Reading a binding site on NADH-quinone oxidoreductase subunit C

A single tryptophan, held in a helix on the target's surface, draws more of this binder's attention than any other residue. Four side chains of the starting design rest against it, two of them arginines. Around it lie a patch of phenylalanines, a few acidic residues and a greasy loop, so the site asks for several kinds of chemistry at once.

The target is NADH-quinone oxidoreductase subunit C from bacteria, part of the respiratory enzyme that passes electrons from NADH to quinone. The binder is a 72-residue minibinder. Every structure and every binding verdict below is computed from a modelled interface; none is a measurement.

Target sequence: MTDKPEKPKAAPKVSAKKPVAPSEPPPITDDPIIDRLRQRFPEAVLEAIQLDWPTLRIARDHILQVCRFLRDDAEAQFDFLTDVTGRHIPDAEKPFQVIYHLYSFPRNARLRLKVDLGQDETIPSVVEVWSGANWMEREVYDLFGIRFENHPDLRRLLLPEDWEGHPLRKDYPLLFRYNRWTKEHLNMIPFDPEGEYTGRFE

Starting binder sequence: VDEELLEELYEEGRRLILESPSLEEGYEVEEEIRRKILEEFRDASPEEMQEIFAELREEAFEAFKEWWKKNQ

Predicted complex (target, then binder):
């Protein structure tokens, strides 16, 4: 590890460069559960890194198989799904992400899974693995528009049925600033980028 | 919103999770509490409802941890 020193002392520099990429998070290299997961599904684990929790990036096509393995494996025993969340990174090659937080009660252990998705790409539901995923996946669909394949009842959870768009997408405020819900509940005047507001919604 | 009613629903969820005979039935309790919250707080903004559900999820998780300790 060579943390790039700042420029020769003749010209100090604040942050750097080649220097200087900050250290990448360390890979996980000695985890028997991850080793067995890679042996069982050689293409499923795209990355394994240690952040605040151990974190696996999983190929979309393998997420259901991986979740079943992590629940059922005698040494993994991830018997509880704590949370399913979404993320939108509009400049990324795969701009959507689903994040799963797993917990093992017998081992008091946590694991994070991340799946990157292309625009409009779907992801298999994990409701058959942990029934708690049902409403958590609906919440992600509602707020981000990520669709879960084979979900038993995929529909909006938090927002009204006639709400337009998905409010936690990063581009939402620019494209869906006005809709019927905001008019009826907040009495907002629509933003018209061309200045041609008509007042018809009042 | 009626914060007293919300706290009562969180307490009901915690109690029922602790009384559940399995993790699966505990999940069903959490889903039922979520449904009651949606019915009682239909006028909450999307941001408020997201915060309410995040709080419920944290309360439920703590109840599930206590449940596990009692059932070992």
């Amino acid at each position: 590890m060579t943390d790039k020193p700042e420029k020769p002392k003749a010209a100090p520099k604040v942050s750097a460069k080649k220097p200087v990429a900050p250290s990448e998070p360390p890979p996980i290299t000695d985890d028997p559960i991850i080793d067995r997961l890679r042996q069982r599904f050689p293409e499923a684990v795209l990355e394994a890194i240690q952040l605040d929790w151990p974190t696996l990036r999983i190929a979309r096509d393998h997420i259901l198989q991986v979740c079943r393995f992590l629940r059922d494996d005698a040494e993994a025993q991830f018997d509880f799904l704590t949370d399913v969340t979404g993320r939108h990174i509009p400049d990324a090659e795969k701009p959507f992400q689903v994040i799963y937080h797993l917990y093992s009660f017998p081992r008091n252990a946590r694991l994070r899974l991340k799946v990157d998705l292309g625009q409009d790409e779907t992801i298999p539901s994990v409701v058959e693995v942990w029934s708690g995923a049902n409403w958590m996946e609906r919440e992600v669909y509602d707020l981000f528009g990520i669709r879960f394949e084979n979900h038993p009842d995929l529909r909006r959870l938090l927002l009204p049925e006639d709400w337009e768009g998905h409010p936690l997408r990063k581009d939402y405020p620019l494209l869906f600033r006005y809709n019927r819900w905001t008019k009826e509940h907040l009495n907002m005047i629509p933003f018209d980028p061309e200045g041609e507001y008509t007042g018809r919604f009042e | 919103v009626d914060e007293e009613l919300l706290e009562e629903l969180y307490e009901e969820g915690r109690r029922l999770i602790l009384e559940s005979p399995s993790l699966e039935e505990g999940y069903e309790v959490e889903e039922e509490i979520r449904r009651k919250i949606l019915e009682e707080f239909r006028d909450a903004s999307p941001e408020e409802m997201q915060e309410i559900f995040a709080e419920l999820r944290e309360e439920a998780f703590e109840a599930f941890k206590e449940w596990w300790k009692k059932n070992q």

The tryptophan is the target's Trp135. Two binder helices cover the site. Helix 2 brings Leu23, Glu24, Tyr27, Glu31, Arg34, Arg35 and Leu38; helix 3 brings Pro46, Met49, Gln50, Phe53, Arg57, Phe61, Phe64, Lys65 and Trp68. Each mutant below is compared with the best design so far and replaces it only if it is predicted to bind better. Try to guess each result before reading on.

The first mutant is Q50G+W68L, both on helix 3. The binder's Gln50 lies against the target's Leu143, while Trp68, near the end of the helix, covers the target's Phe105 and Pro106. The Q50G+W68L mutant shows far weaker predicted binding to the target, so the starting design stays. The model finds no convincing way to dock it, which leaves no new contacts to read. Both replacements remove side-chain surface, a likely cause, but their shares can't be separated.

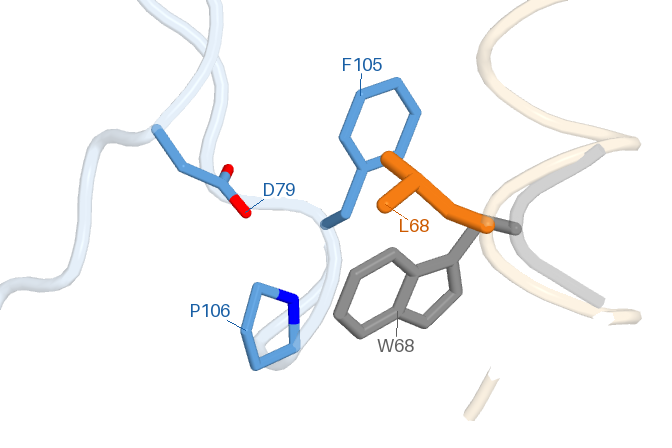
Close-up of W68L, laid onto the earlier design's pose, with the old side chain in gray, the new one in orange and the target's Asp79, Phe105 and Pro106 in blue. Throughout, dashed lines are the polar contacts of just the one model drawn; the text goes by what most predictions agree on, which may be fewer bonds.

Next comes R34F+F61M. Arg34, on helix 2, rests on the target's Trp135. Phe61, in the middle of helix 3, fills a pocket lined by the target's Phe80, Thr82, Tyr103 and Phe105. Predicted binding of this binder to the target, given R34F+F61M, drops, and the mutant is set aside. Phe34 leaves Trp135 for the target's Leu157, and Met61 keeps only Phe80 and Tyr103. The binder's Lys65 also loses Phe105, though its Phe53 picks up Trp135. Methionine has no aromatic ring to offer this pocket, which may be part of the cost.

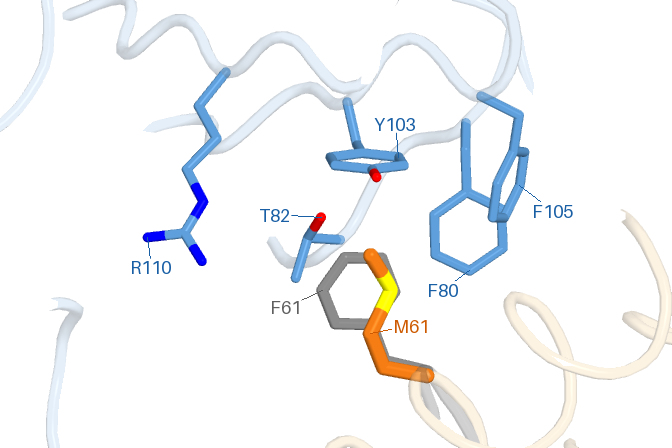
Close-up of F61M with the target's Phe80, Thr82, Tyr103, Phe105 and Arg110.

The third mutant, Q50V+F64Y, returns to Gln50 and its contact with the target's Leu143, and adds Phe64, one helical turn before Trp68, which sits on the target's Phe80 and Phe105. Here is the computed call for Q50V+F64Y: binding is up. This becomes the best design so far. The contacts hardly change, with Val50 still on Leu143 and Tyr64 still on both phenylalanines. A greasy valine probably suits a leucine better than a polar glutamine does, but the pair was tested together and neither replacement can claim the gain.

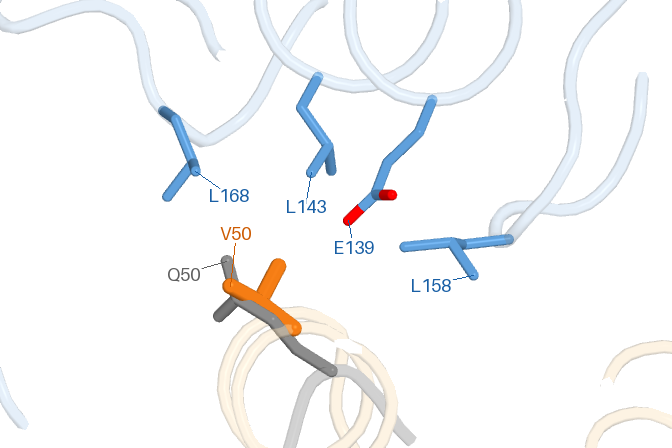
Close-up of Q50V with the target's Glu139, Leu143, Leu158 and Leu168.

E47G+Y64H follows. Glu47, early in helix 3, has no steady contact with the target; Tyr64 is the newly placed aromatic on the target's Phe80 and Phe105. If we introduce E47G+Y64H, what we will see is steady binding, by the model's estimate, and the best design so far is kept. His64 holds the same two phenylalanines. Histidine's ring is also flat and aromatic, which may be why it can stand in for tyrosine here.

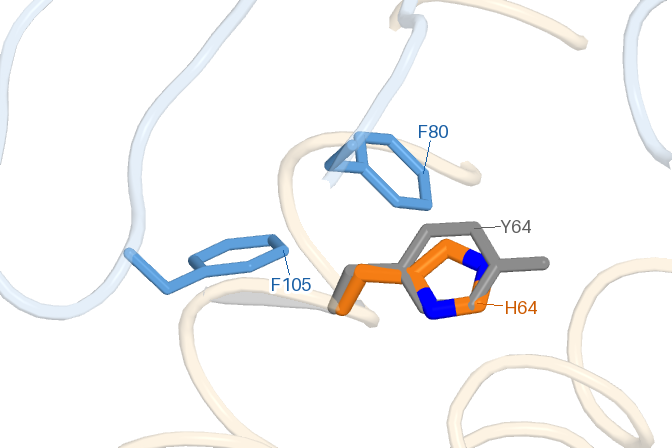
Close-up of Y64H, the old binder laid onto the new pose, with the target's Phe80 and Phe105.

R57N stands alone, so its result is easier to read. Arg57, in the middle of helix 3, lies along the target's Asp83 and forms salt bridges with both Asp83 and Glu139. For the binder in complex with the target, R57N is predicted to be an affinity-reducing change, and it is not carried forward. Asn57 only grazes the target's Thr82 and Asp83, and the binder's Lys65 lets go of Phe105. Asparagine is shorter and uncharged, so it can't pay back what two acidic neighbors gain from an arginine.

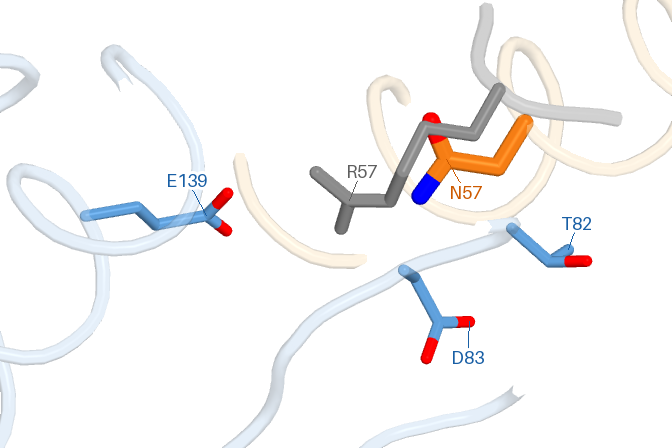
Close-up of R57N with the target's Thr82, Asp83 and Glu139.

E24P+Y27M moves to the start of helix 2. Glu24 hydrogen-bonds to the target's Ser131. Tyr27 covers the target's Phe80 and Gly132, and its side chain hydrogen-bonds to the backbone of the target's Leu81. If E24P+Y27M is made, binding to the target is likely to be much poorer, the model predicts, and the earlier design remains. No trustworthy complex comes out, so the new side chains can't be placed. Neither proline nor methionine has a side chain able to replace the lost hydrogen bonds, though proline's habit of disturbing helices could matter as well.

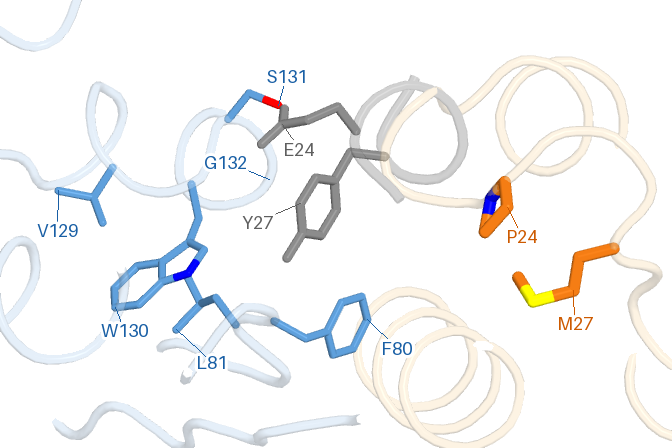
Close-up of Y27M and E24P, laid onto the earlier design's pose, with the target's Phe80, Leu81, Val129, Trp130, Ser131 and Gly132.

L23R+E24R stays in the same stretch. Leu23 nestles against the target's Asp79, Phe80 and Phe105, and Glu24 again holds Ser131. The L23R+E24R mutant shows reduced predicted binding to the target and is dropped. Arg23 does find a salt bridge with Asp79 and still touches Phe80, but it gives up Phe105, and Arg24 only brushes Ser131. One new charge pair seems not to make up for the lost greasy contact and hydrogen bond.

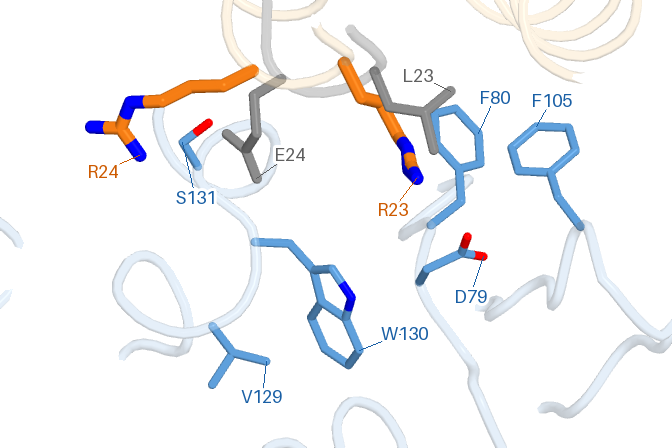
Close-up of L23R and E24R with the target's Asp79, Phe80, Phe105, Val129, Trp130 and Ser131.

L23I tries a gentler replacement at the same place, where Leu23 meets the target's Asp79, Phe80 and Phe105. Binding of this binder to the target, given L23I, is predicted to stay level, so the mutant is not adopted. Ile23 keeps both phenylalanines but not Asp79, and elsewhere the binder's Arg57 loses its salt bridge with Asp83. Leucine and isoleucine are equally greasy and the same size, which fits a small effect.

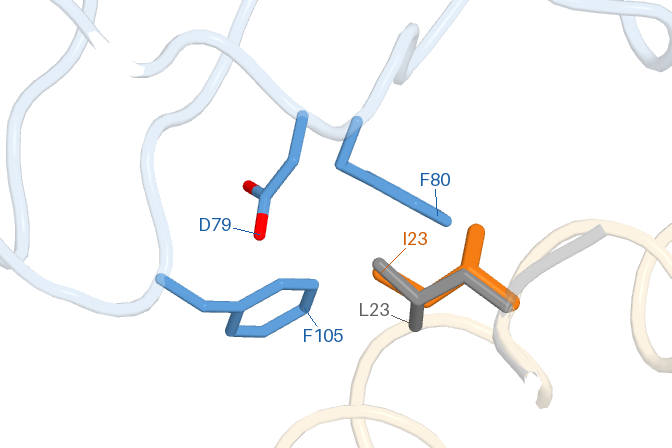
Close-up of L23I, the old binder laid onto the new pose, with the target's Asp79, Phe80 and Phe105.

W68Y revisits the end of helix 3, where Trp68 covers the target's Phe105 and Pro106. Here is the computed call for W68Y: binding is flat. The best design so far stays in place. Tyr68 touches the same two residues, although the binder as a whole settles a little differently. A smaller aromatic ring appears to be enough to cover this spot.

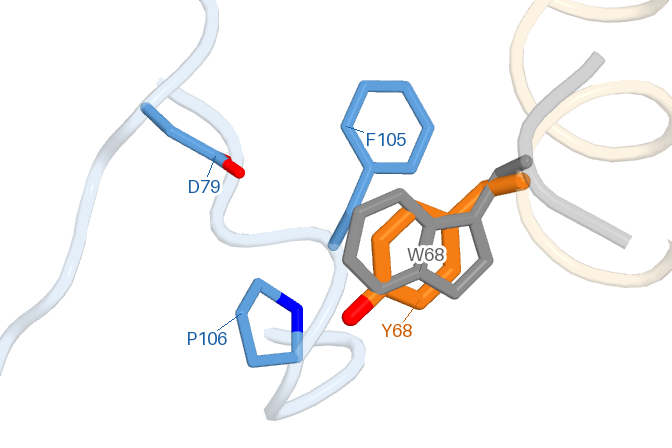
Close-up of W68Y with the target's Asp79, Phe105 and Pro106.

A44L+R57Y pairs a loop residue with a central one. Ala44, just ahead of helix 3, has no steady contact with the target, while Arg57 has its salt bridges with the target's Asp83 and Glu139. If we introduce A44L+R57Y, what we will see is much looser binding, according to the prediction, and the mutant is discarded. The model gives no dependable pose. Tyrosine carries no positive charge for the two acids, a plausible reason, though A44L may contribute too.

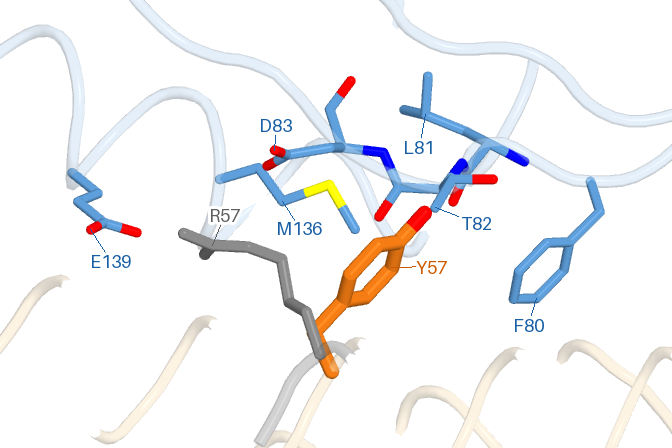
Close-up of R57Y, laid onto the earlier design's pose, with the target's Phe80, Leu81, Thr82, Asp83, Met136 and Glu139.

E31K+R57H changes charge on both helices. Glu31, on helix 2, rests on the target's Trp135, and Arg57 again bridges to Asp83 and Glu139. For the binder in complex with the target, E31K+R57H is predicted to be a strongly affinity-reducing change, and the best design so far stands. Lys31 remains on Trp135, but His57 makes only glancing contact with Thr82, Asp83, Trp135 and Met136. The binder shifts: its Glu30 reaches Trp135, its Arg34 bridges to Glu139, and its Arg35 leaves Trp135. Histidine is mostly uncharged at neutral pH, so it is probably a weak partner for the acids.

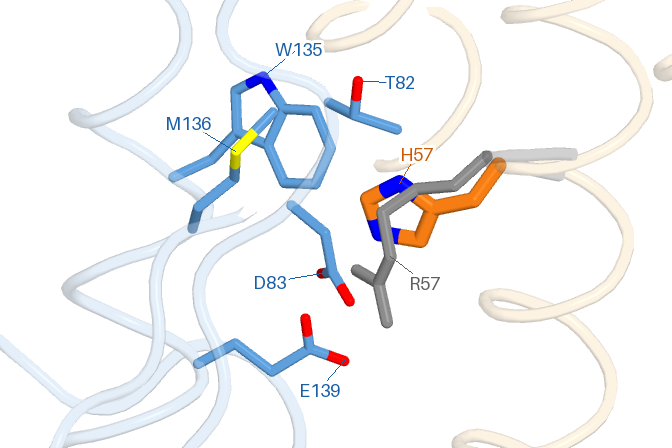
Close-up of R57H with the target's Thr82, Asp83, Trp135, Met136 and Glu139.

E47Q swaps an acid for its neutral look-alike at a position with no steady contact with the target. If E47Q is made, binding to the target is likely to be comparable, by the model's reckoning, and nothing is carried forward. Gln47 does no more than skim the target's Leu168. With so little contact before or after, there is little for the replacement to improve or spoil.

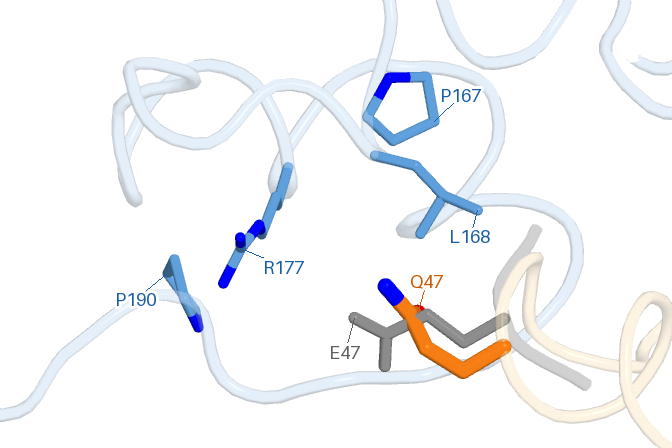
Close-up of E47Q with the target's Pro167, Leu168, Arg177 and Pro190.

P46L+Y64H brings the histidine back with a new companion. Pro46, at the start of helix 3, touches the target's Leu159, and Tyr64 lies on Phe80 and Phe105. The P46L+Y64H mutant shows improved predicted binding to the target and becomes the best design so far. Leu46 now reaches the target's Leu143, Leu158, Leu159 and Pro167, while His64 keeps its two phenylalanines. Leucine's larger greasy side chain suits this greasy corner. Since Y64H made no clear difference beside E47G, P46L is the likelier source of the gain, but it was never tested alone.

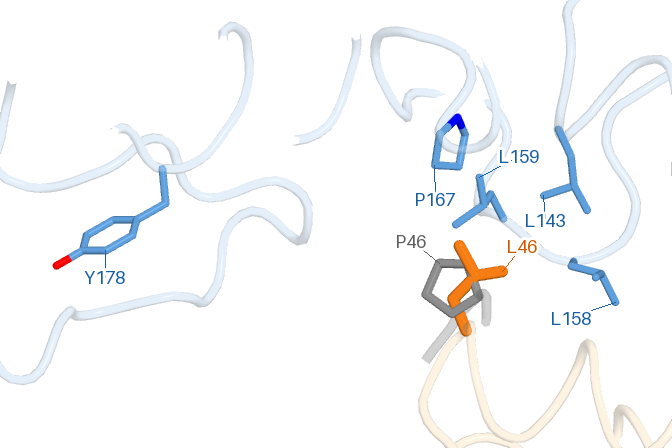
Close-up of P46L with the target's Leu143, Leu158, Leu159, Pro167 and Tyr178.

Y27L+W68M alters two aromatics together. Tyr27 covers the target's Phe80, Trp130, Ser131 and Gly132 and hydrogen-bonds through its side chain to the backbone of Leu81; Trp68 sits on Phe105 and Pro106. Predicted binding of this binder to the target, given Y27L+W68M, drops sharply, and the mutant goes no further. Once more the model can't settle on a believable complex. Leucine can't make tyrosine's hydrogen bond, and neither new side chain is aromatic, so either change could be to blame.

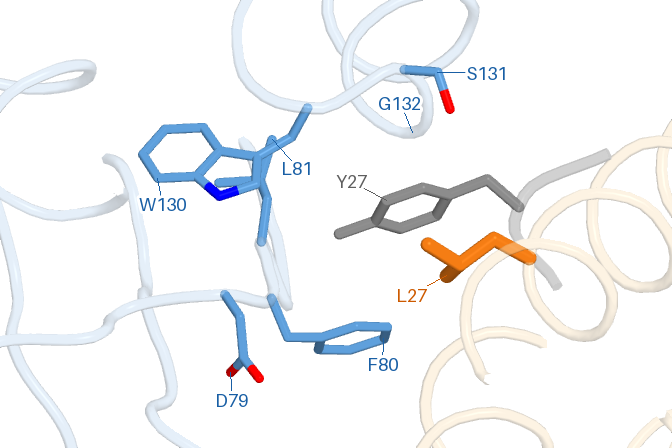
Close-up of Y27L with the target's Asp79, Phe80, Leu81, Trp130, Ser131 and Gly132.

R35I+K65W touches both helices. Arg35 rests on the target's Trp135, and Lys65 lies along Phe105. Here is the computed call for R35I+K65W: binding is down. The best design so far is unchanged. Ile35 loses the target altogether, whereas Trp65 keeps Phe105 and adds Pro8. The binder shifts, its Arg34 gains a salt bridge with Glu139, its Leu23 leaves Phe105 and its Phe61 leaves Thr82. The bulk of the new tryptophan may force that shift, though the loss of Arg35 is tangled up in it.

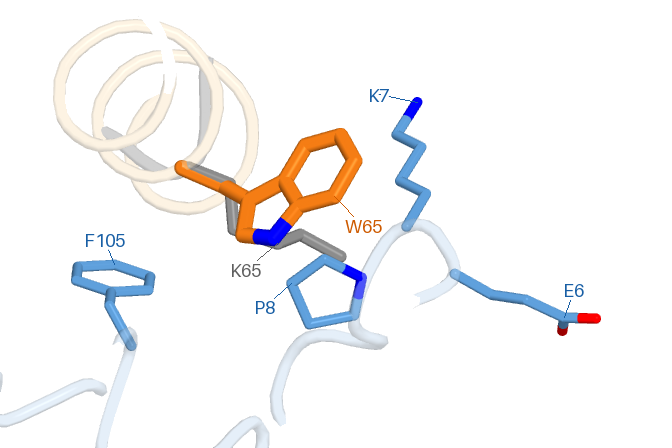
Close-up of K65W, the old binder laid onto the new pose, with the target's Glu6, Lys7, Pro8 and Phe105.

L23I returns, this time in a binder that already carries Leu46 and His64. Here Leu23 touches the target's Asp79 and Phe105. If we introduce L23I, what we will see is tighter binding, the model predicts, and this mutant becomes the best design so far. Ile23 touches Asp79 and Phe105 and adds Phe80. That extra greasy contact may help, but the contacts don't fully explain why the same replacement was level in the earlier design.

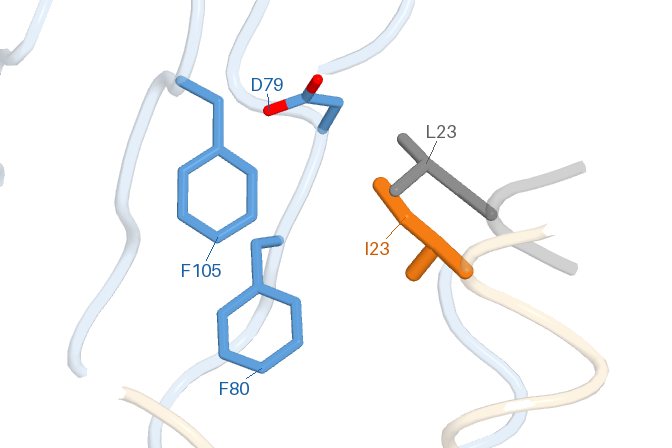
Close-up of L23I with the target's Asp79, Phe80 and Phe105.

V1M+W68Y combines the binder's first residue, which has no steady contact with the target, with Trp68 on Phe105 and Pro106. For the binder in complex with the target, V1M+W68Y is predicted to be an affinity-neutral change, so it is not taken up. Met1 still finds no partner and Tyr68 covers the same two residues, while a small shift costs the binder's Phe53 its contact with Leu157. As before, an aromatic ring seems to be what matters at position 68.

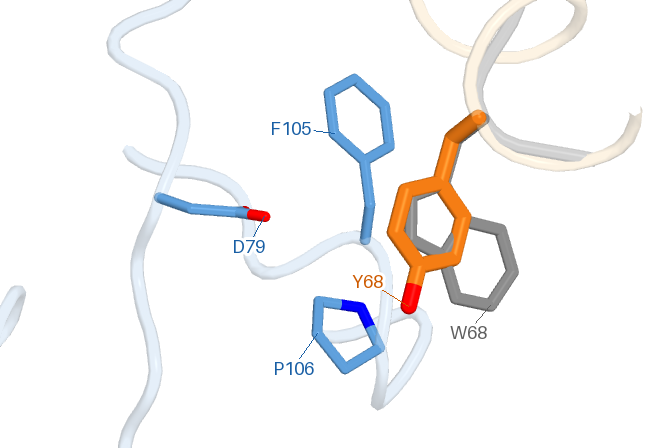
Close-up of W68Y with the target's Asp79, Phe105 and Pro106.

G13L+R34Y closes the series. Gly13, on helix 1, has no steady contact with the target, and Arg34 rests on Trp135. If G13L+R34Y is made, binding to the target is likely to be comparable, by prediction, and the best design so far is retained. Leu13 stays clear of the target. Tyr34 keeps Trp135, adds Leu157 and hydrogen-bonds to the target's Arg138. The binder shifts, so that its Glu31, Arg35 and Leu38 leave Trp135 while its Phe53 and Leu56 arrive there and its Met49 meets Leu158. Gains and losses may roughly cancel.

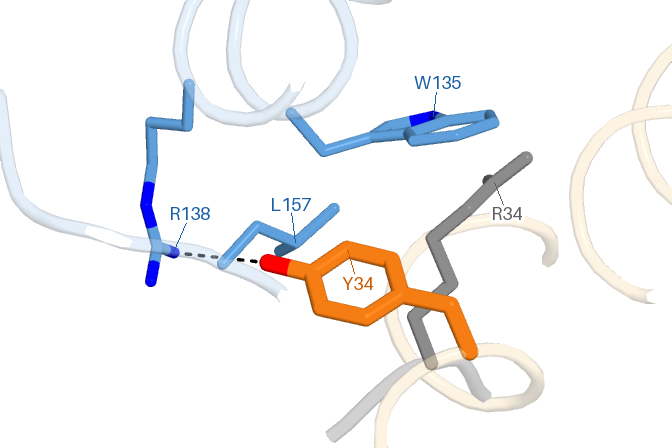
Close-up of R34Y with the target's Trp135, Arg138 and Leu157.

The overall best is therefore the L23I mutant built on P46L+Y64H and, before that, Q50V+F64Y. It differs from the start at four positions, now Ile23, Leu46, Val50 and His64, and its predicted binding is far better than the starting design's.

Final binder sequence: VDEELLEELYEEGRRLILESPSIEEGYEVEEEIRRKILEEFRDASLEEMVEIFAELREEAFEAHKEWWKKNQ

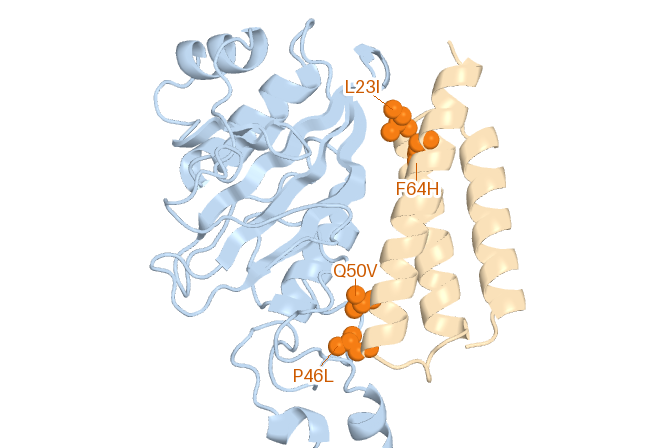
The whole final complex, with the target in pale blue, the binder in pale orange and the side chains that differ from the start as orange spheres.

What does this target want from a binder? The predictions favor a positive charge at position 57, facing the target's Asp83 and Glu139. Asparagine alone there was predicted to weaken binding, and tyrosine and histidine fared badly in company with other replacements. They also favor aromatic side chains over the target's Phe80, Phe105 and Pro106. Tryptophan and tyrosine look interchangeable at 68, and position 64 accepts phenylalanine, tyrosine or histidine. Phe61 belongs to the same patch, though its one replacement came with another.

Tyr27 looks worth keeping for both its ring and its hydrogen bond; the two mutants that lost it did very poorly, each with a second change. Position 23 favors a greasy side chain, with isoleucine helping in the later design, and arginine there looks unwise. Glu24 is probably best left to hold Ser131. Leucine at 46 suits the greasy corner around Leu158 and Leu159, while the benefit of valine at 50 is less certain, since it is no longer among the final design's main contacts. Around Trp135, arginine or tyrosine at 34 seems workable, and Arg35 is safer kept. Positions 1, 13 and 47 offer little to work with. The changes to avoid are those that strip charge from 57, put charge at 23, or trade the aromatics at 27 and 68 for flexible or smaller greasy side chains.